Designing a minibinder against a Bacillus cereus group phage protein

The target is a phage protein from the Bacillus cereus group, or possibly one domain of it: MERQMDLREVKKKINESRVSKLQVELFNWNGDEDESGFDLMVNLLDSDGDLIKDMVVIEYKQEEEKQAQAEAKKIHKKLSEHYTWMEVKYTETHE

The starting design is a minibinder of 86 residues: SENREYSVLEINYAMVDAVLEAEGEEGEGEEDSPLEKIAISMNRSIADFARENGVETASVADFRAIAAANPDVPPEVAELFLARLQ

All structures and binding effects described here are computed, not measured.

The site spans two helical stretches of the target and their adjoining loops. One side presents Arg8, Lys11, Lys12, Ile14, Asn15, Arg18 and Val19, and the other presents Lys78 and the run from Glu81 to Met86, which includes Trp85. The binder lays Asn12, Tyr13, Val16, Asp17 and Leu20 of its first helix across this surface. Its connecting loop reaches target Lys78 and His82, while its second helix meets target Lys11, Glu81, His82 and Trp85. Each round makes substitutions in the incumbent, the best design so far, and only an improvement is carried forward.

1. For Asp17Glu, the model expects binding to hold. In the first helix, Asp17 hydrogen-bonds to target Asn15. Glutamate, one methylene longer, still rests against Asn15 but exchanges that bond for a salt bridge to target Arg18. The trade appears roughly even, and the starting design remains the incumbent.

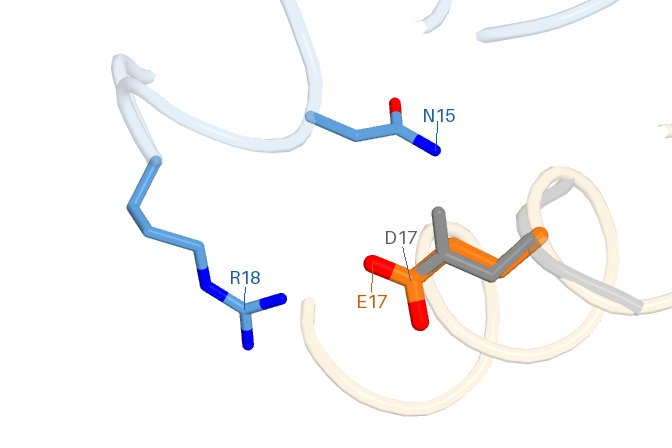
Asp17Glu, with the old side chain in gray, the new one in orange, and target Asn15 and Arg18 in blue. In every panel, a dashed line is a polar contact in that particular model; a bond that most other predictions lack is treated as absent in the text.

2. The next substitution is Glu30Asp, and predicted binding is about the same. This loop residue hydrogen-bonds to target Lys78 through its backbone, which the shorter side chain leaves undisturbed. Aspartate adds a salt bridge to target Lys74 without evident benefit, perhaps because exposed charges are already well solvated. Glu30 stays.

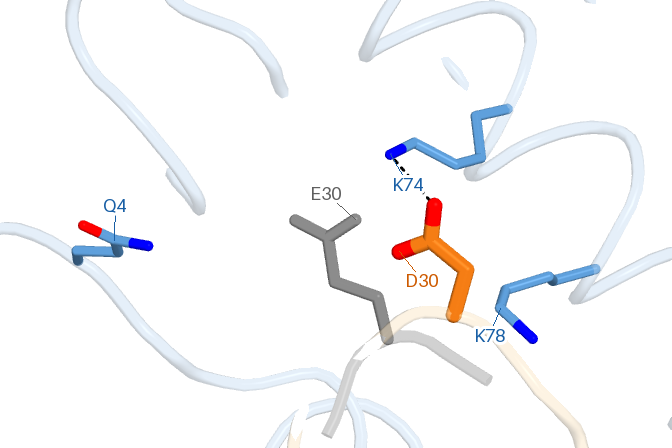
Glu30Asp beside target Gln4, Lys74 and Lys78.

3. Given Leu20Met + Asn43Leu, the variant is expected to fall short of the incumbent in binding. Leu20, in the first helix, lies against target Arg8, Lys11 and Lys12, whose long aliphatic stems can suit a leucine. Asn43, in the second, only grazes target His82, Thr84 and Trp85. The variant cannot be placed reliably on the target, so its contacts are unknown and neither substitution can be singled out.

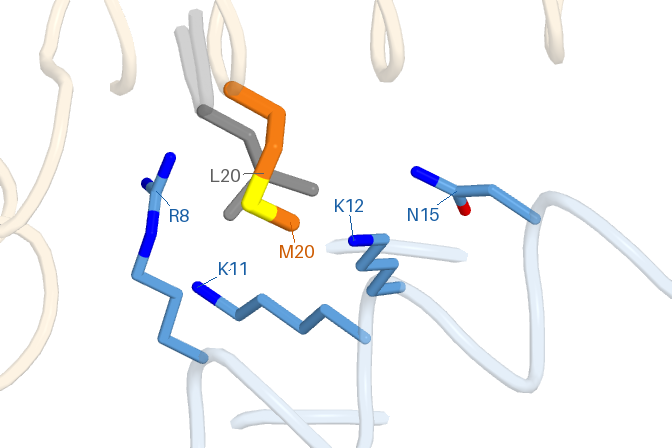
Leu20Met among target Arg8, Lys11, Lys12 and Asn15.

4. Here is the takeaway for Tyr13Ser: predicted binding deteriorates. From the first helix, Tyr13 nestles among target Ile14, Asn15, Arg18, Tyr83 and Met86 and hydrogen-bonds to the backbone of Val19. Serine only brushes target Asn15. It keeps a hydroxyl, but the site apparently needs the ring, both to fill space and to carry that hydroxyl to its partner.

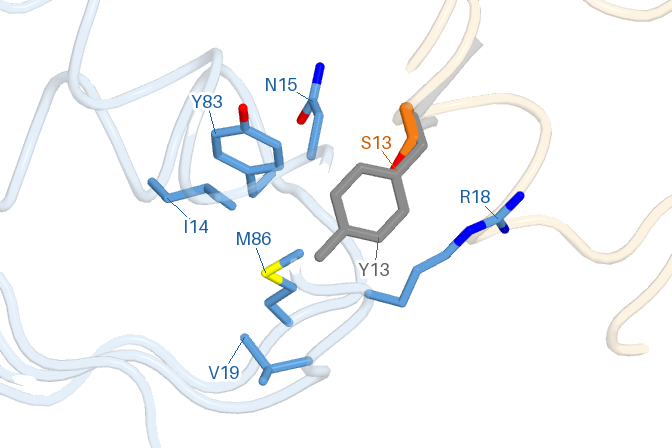
Tyr13Ser with target Ile14, Asn15, Arg18, Val19, Tyr83 and Met86.

5. For Glu30His, the model expects little change in binding. The loop's backbone hydrogen bond to target Lys78 gives way to glancing contact with target Gln4 and Lys78. Together with round 2, this suggests that position 30 is tolerant in the starting design, which remains the incumbent.

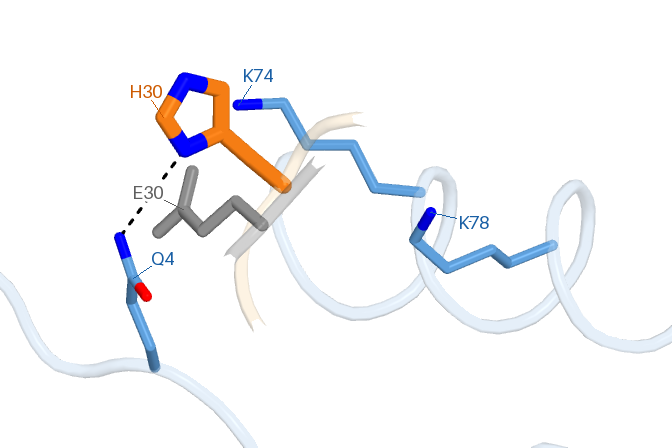
Glu30His near target Gln4, Lys74 and Lys78.

6. This round concerns Asn12Gln + Met15Ile, both in the first helix, and predicted binding improves. Asn12 hydrogen-bonds to the target backbone at His82, Thr84 and Trp85; Gln12 gives up those bonds and simply lies against Trp85. Packing around that tryptophan shifts, with binder Leu9, Tyr13 and Val16 engaging it as Val8 and Ala47 withdraw. This rearrangement may explain the gain, although position 15, which has no stable target contact before or after, could contribute indirectly. Both substitutions enter the incumbent.

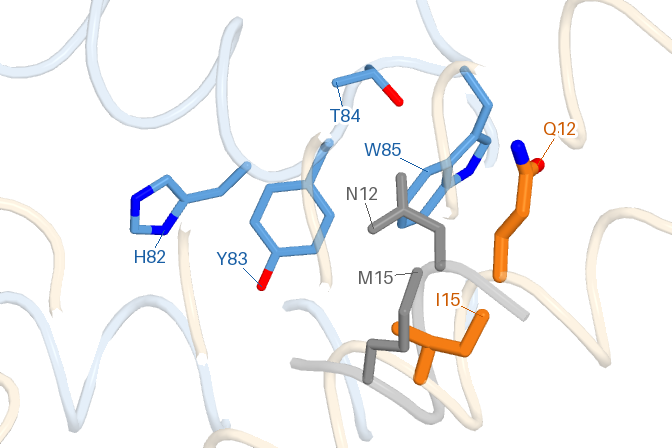
Asn12Gln + Met15Ile with target His82, Tyr83, Thr84 and Trp85.

7. Given Leu9Tyr + Glu36Asn, expected binding falls far short of the incumbent's. Leu9 in the first helix touches target Trp85, and Glu36 in the second forms a salt bridge with target Lys11. No trustworthy arrangement emerges for the variant. Crowding near the tryptophan and loss of the charge pair are both plausible causes, but this round cannot separate them.

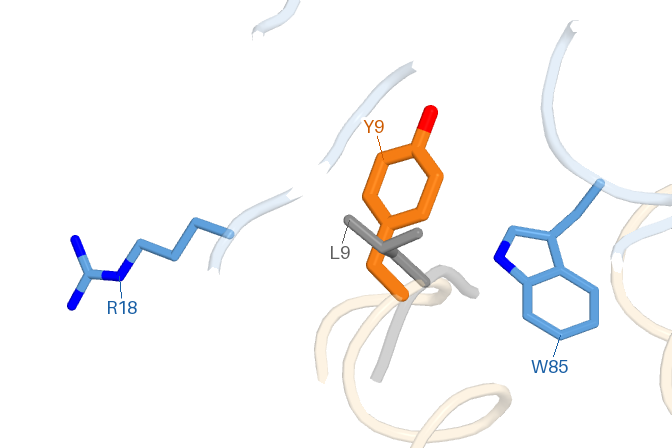
Leu9Tyr beside target Arg18 and Trp85.

8. The takeaway for Glu31Arg + Arg44Leu is that modelled binding deteriorates sharply. Both positions move from marginal contact to closer packing, loop residue 31 against target Lys78 and second-helix residue 44 against target Thr84. However, binder Glu30 loses its current links to target Lys74 and Lys78, and binder Asp32 loses its hydrogen bond to target His82. Reversing a charge near these lysines may unsettle the acidic loop, though Leu44 could share responsibility.

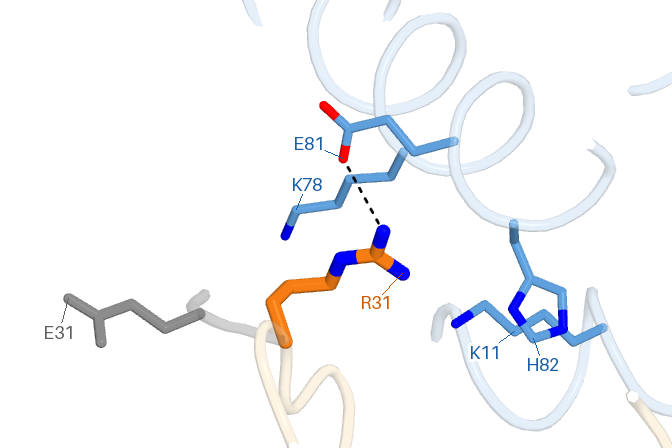
Glu31Arg with target Lys11, Lys78, Glu81 and His82.

9. For Ala47Leu, the model expects binding to rise. In the incumbent, Ala47 on the second helix has no lasting contact with the target, whereas leucine just reaches target Thr84 and Trp85. Extra nonpolar cover beside the tryptophan may help, although so light a contact is only a partial explanation. Leu47 is carried forward.

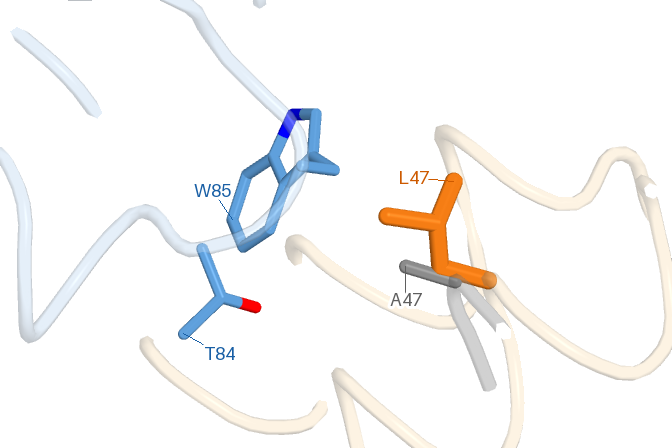
Ala47Leu beside target Thr84 and Trp85.

10. Next come Glu30Thr + Asn43Tyr, and predicted binding worsens greatly. Binder Glu30 has a salt bridge to target Lys74 and a backbone hydrogen bond to target Lys78, while binder Asn43 now rests on target Trp85. Threonine removes a charge and tyrosine adds considerable bulk, but the modelled complex is too uncertain to show what either does.

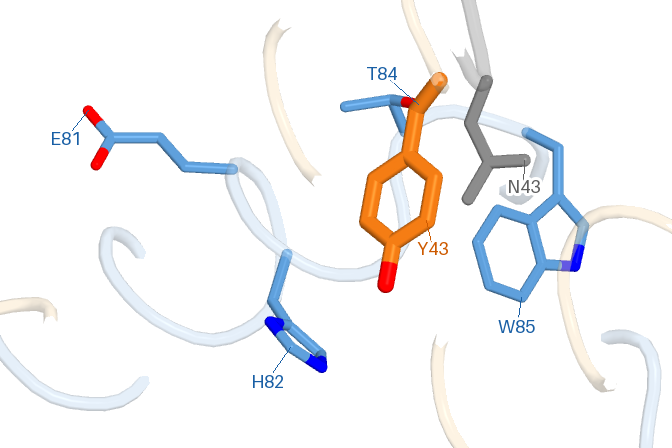
Asn43Tyr with target Glu81, His82, Thr84 and Trp85.

11. Given Glu28Leu + Ile40Met, the variant is expected to bind much more weakly than the incumbent. In the loop, Glu28 lies against target Arg8, whereas Leu28 meets target Leu7. In the second helix, Met40 retains isoleucine's contacts with target Glu81 and His82. Binder Tyr13 also loses contact with target Ile14. Removing an acid beside a basic patch may shift the binder, but neither substitution is tested alone.

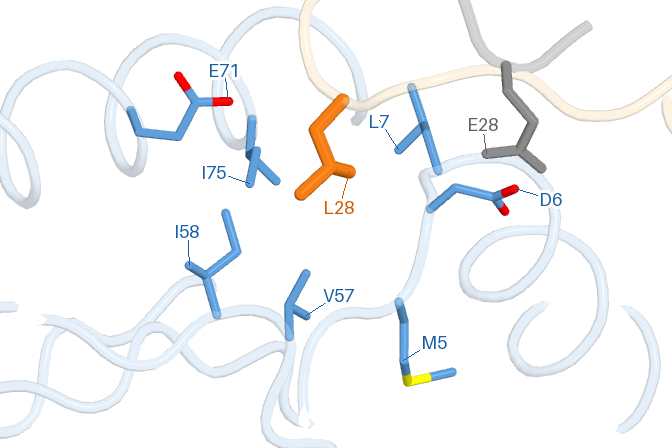
Glu28Leu, with the old binder laid onto the new pose, near target Met5, Asp6, Leu7, Val57, Ile58, Glu71 and Ile75.

12. Here is the takeaway for Gly27Glu + Asn43His: predicted binding improves. Loop position 27 makes no persistent target contact in either form, and position 43 lies against target Trp85 in both. Binder Val16 gains contact with target Tyr83 as binder Ile40 loses target His82. An imidazole may suit the tryptophan better than an amide does, or the added acid may complement the basic site. The contacts do not decide between these readings, and both substitutions are kept.

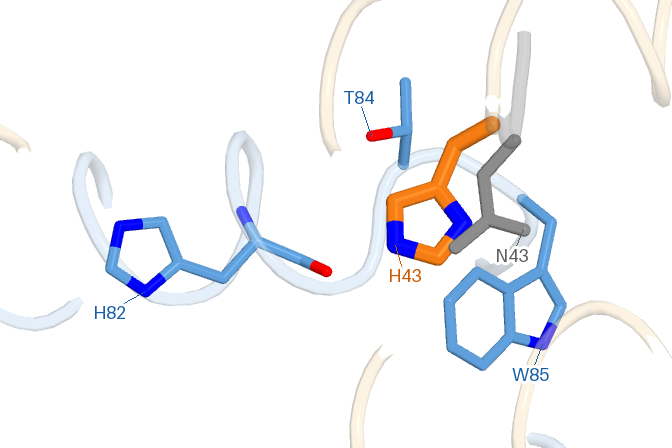
Asn43His beside target His82, Thr84 and Trp85.

13. For Gln12Leu + Asp17Glu, the model expects binding to fall steeply. Leu12 still meets target Trp85. Asp17 by now engages both Asn15 and Arg18 of the target, and glutamate keeps only the salt bridge to Arg18, so the even trade of round 1 may no longer be available. Binder Tyr13 also loses its packing against target Ile14 and Tyr83, which either substitution might cause.

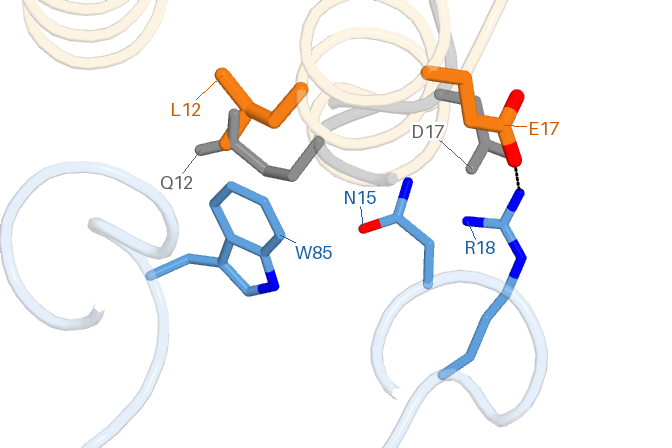
Gln12Leu + Asp17Glu with target Asn15, Arg18 and Trp85.

14. The substitution here is Gln12Met, and computed binding is far worse. Both side chains lie against target Trp85, so the contacts do not explain the drop. Since methionine is similar in length but lacks the amide, a reasonable inference is that position 12 needs polarity as well as reach. That reading also fits the leucine variant of round 13.

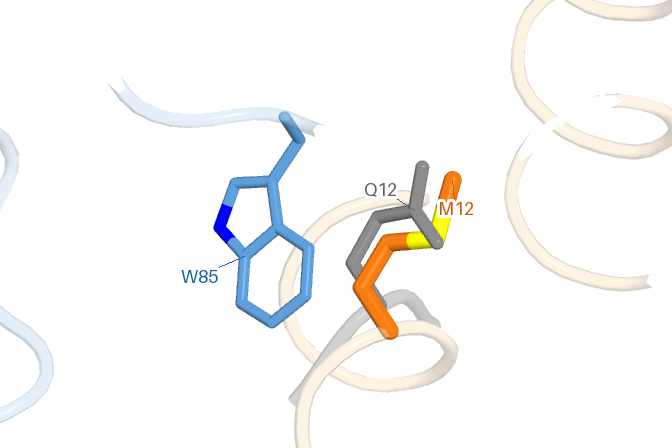
Gln12Met beside target Trp85.

15. Given Val16Ala, the variant is expected to surpass the incumbent in binding. Val16, in the first helix, presses against target Asn15, Tyr83 and Trp85, while alanine only skims Asn15 and Trp85. Elsewhere, binder Asp32 gains packing against target His82. The smaller residue may let its neighbors settle, and alanine also favors a helix more than beta-branched valine does. Ala16 joins the incumbent.

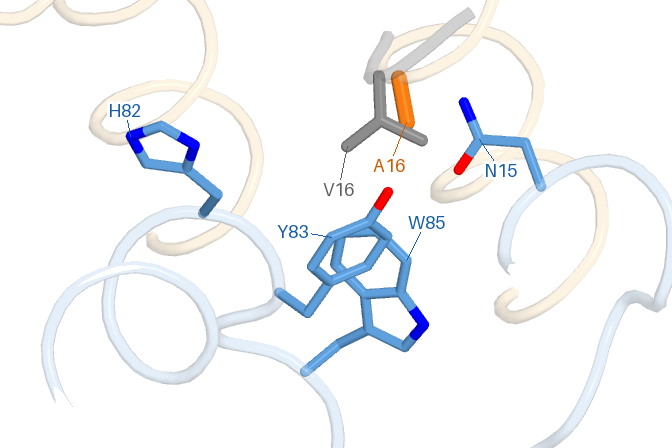
Val16Ala with target Asn15, His82, Tyr83 and Trp85.

16. The takeaway for Leu9Val is that predicted binding holds steady. Leu9 now makes only faint contact with target Arg18, Val19 and Trp85, and the shorter valine has no consistent partner. Binder Tyr13 also stops packing against target Val19, at no apparent cost. Position 9 seems peripheral at this stage, and Leu9 stays.

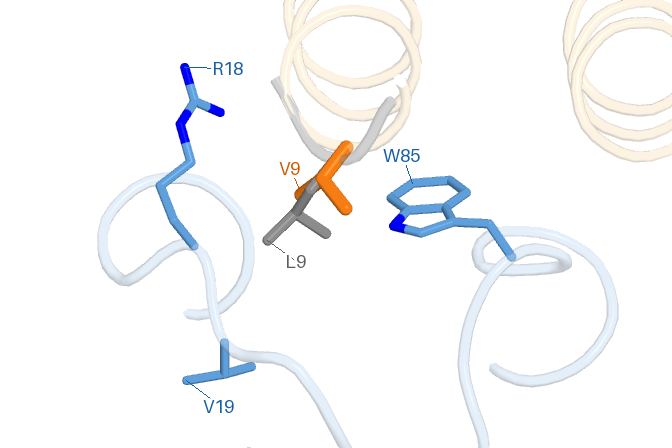
Leu9Val near target Arg18, Val19 and Trp85.

17. For Asp17Tyr + Ile40His, the model expects a large fall in binding. Tyr17 leans on target Asn15 but forfeits aspartate's hydrogen bond to it and the salt bridge to target Arg18. His40 replaces packing against target Glu81 with a bond to its backbone and contact with target Thr84. The binder loop also loses its hydrogen bonds to target Lys78 and His82. These losses probably outweigh the new contacts, though each substitution's share is unknown.

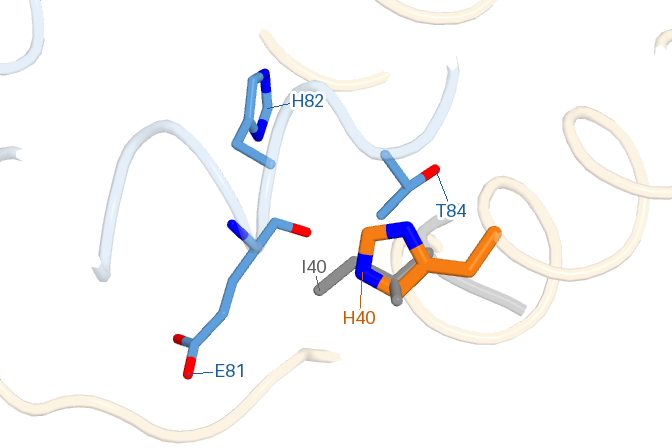
Ile40His beside target Glu81, His82 and Thr84.

18. This round concerns Glu30Asp + His43Asn, and predicted binding worsens markedly. Asp30 trades the backbone bond to target Lys78 for a salt bridge to target Lys74, while Asn43 still touches target Trp85. Binder Tyr13 and Asp32 lose packing against target Val19 and His82, respectively. Because Glu30Asp is neutral in round 2, suspicion falls on removing the histidine, but the surrounding design has changed and the inference is tentative.

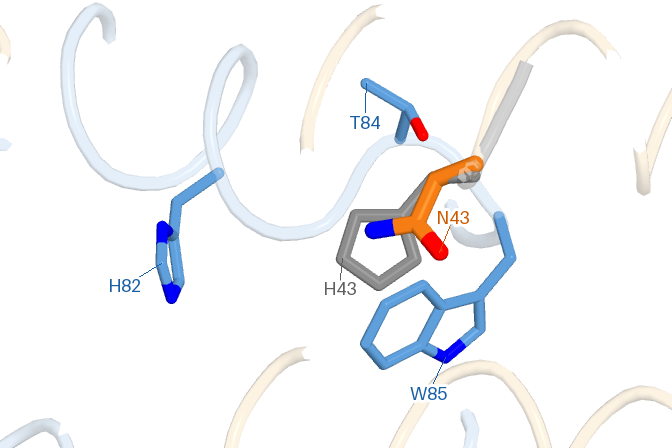
His43Asn with target His82, Thr84 and Trp85.

The best design overall is the incumbent from round 15, carrying Asn12Gln + Met15Ile + Val16Ala + Gly27Glu + Asn43His + Ala47Leu. It is predicted to bind far better than the starting design, and its interface is modelled with confidence.

Its sequence is: SENREYSVLEIQYAIADAVLEAEGEEEEGEEDSPLEKIAISMHRSILDFARENGVETASVADFRAIAAANPDVPPEVAELFLARLQ

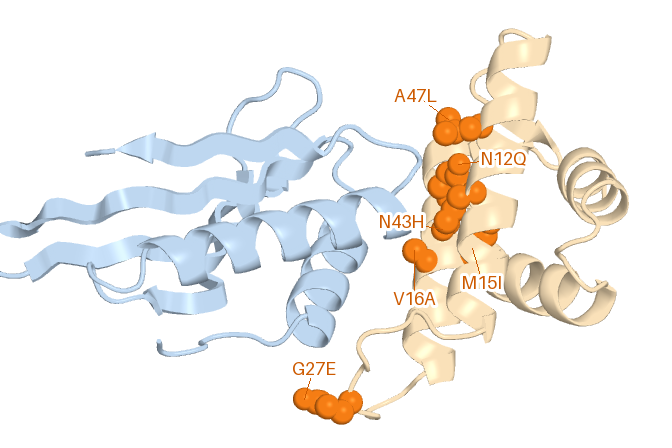
The final complex, with the target in pale blue, the binder in pale orange, and side chains that differ from the start as orange spheres.

The predictions favor a binder anchored by an aromatic side chain at position 13, where tyrosine fits among target Ile14, Asn15, Arg18 and Tyr83 and bonds to the Val19 backbone. Around target Trp85, they favor polar glutamine at binder position 12, leucine at 47 and probably histidine at 43, with a small alanine at 16. Serine at 13 and methionine at 12 each weaken predicted binding on their own, so avoid shrinking the anchor or making its neighbor at 12 nonpolar.

The target's basic residues appear to call for acidic partners, with binder Asp17 facing Arg18 and binder Glu36 facing Lys11, while an acidic loop lies along target Lys78 and His82. Binder Leu20 and Ile40 supply aliphatic packing. Much of this evidence comes from paired substitutions and is less certain, but the predictions favor keeping those acids, avoiding added positive charge in the loop, and treating tyrosine at 9, 17 or 43 with caution.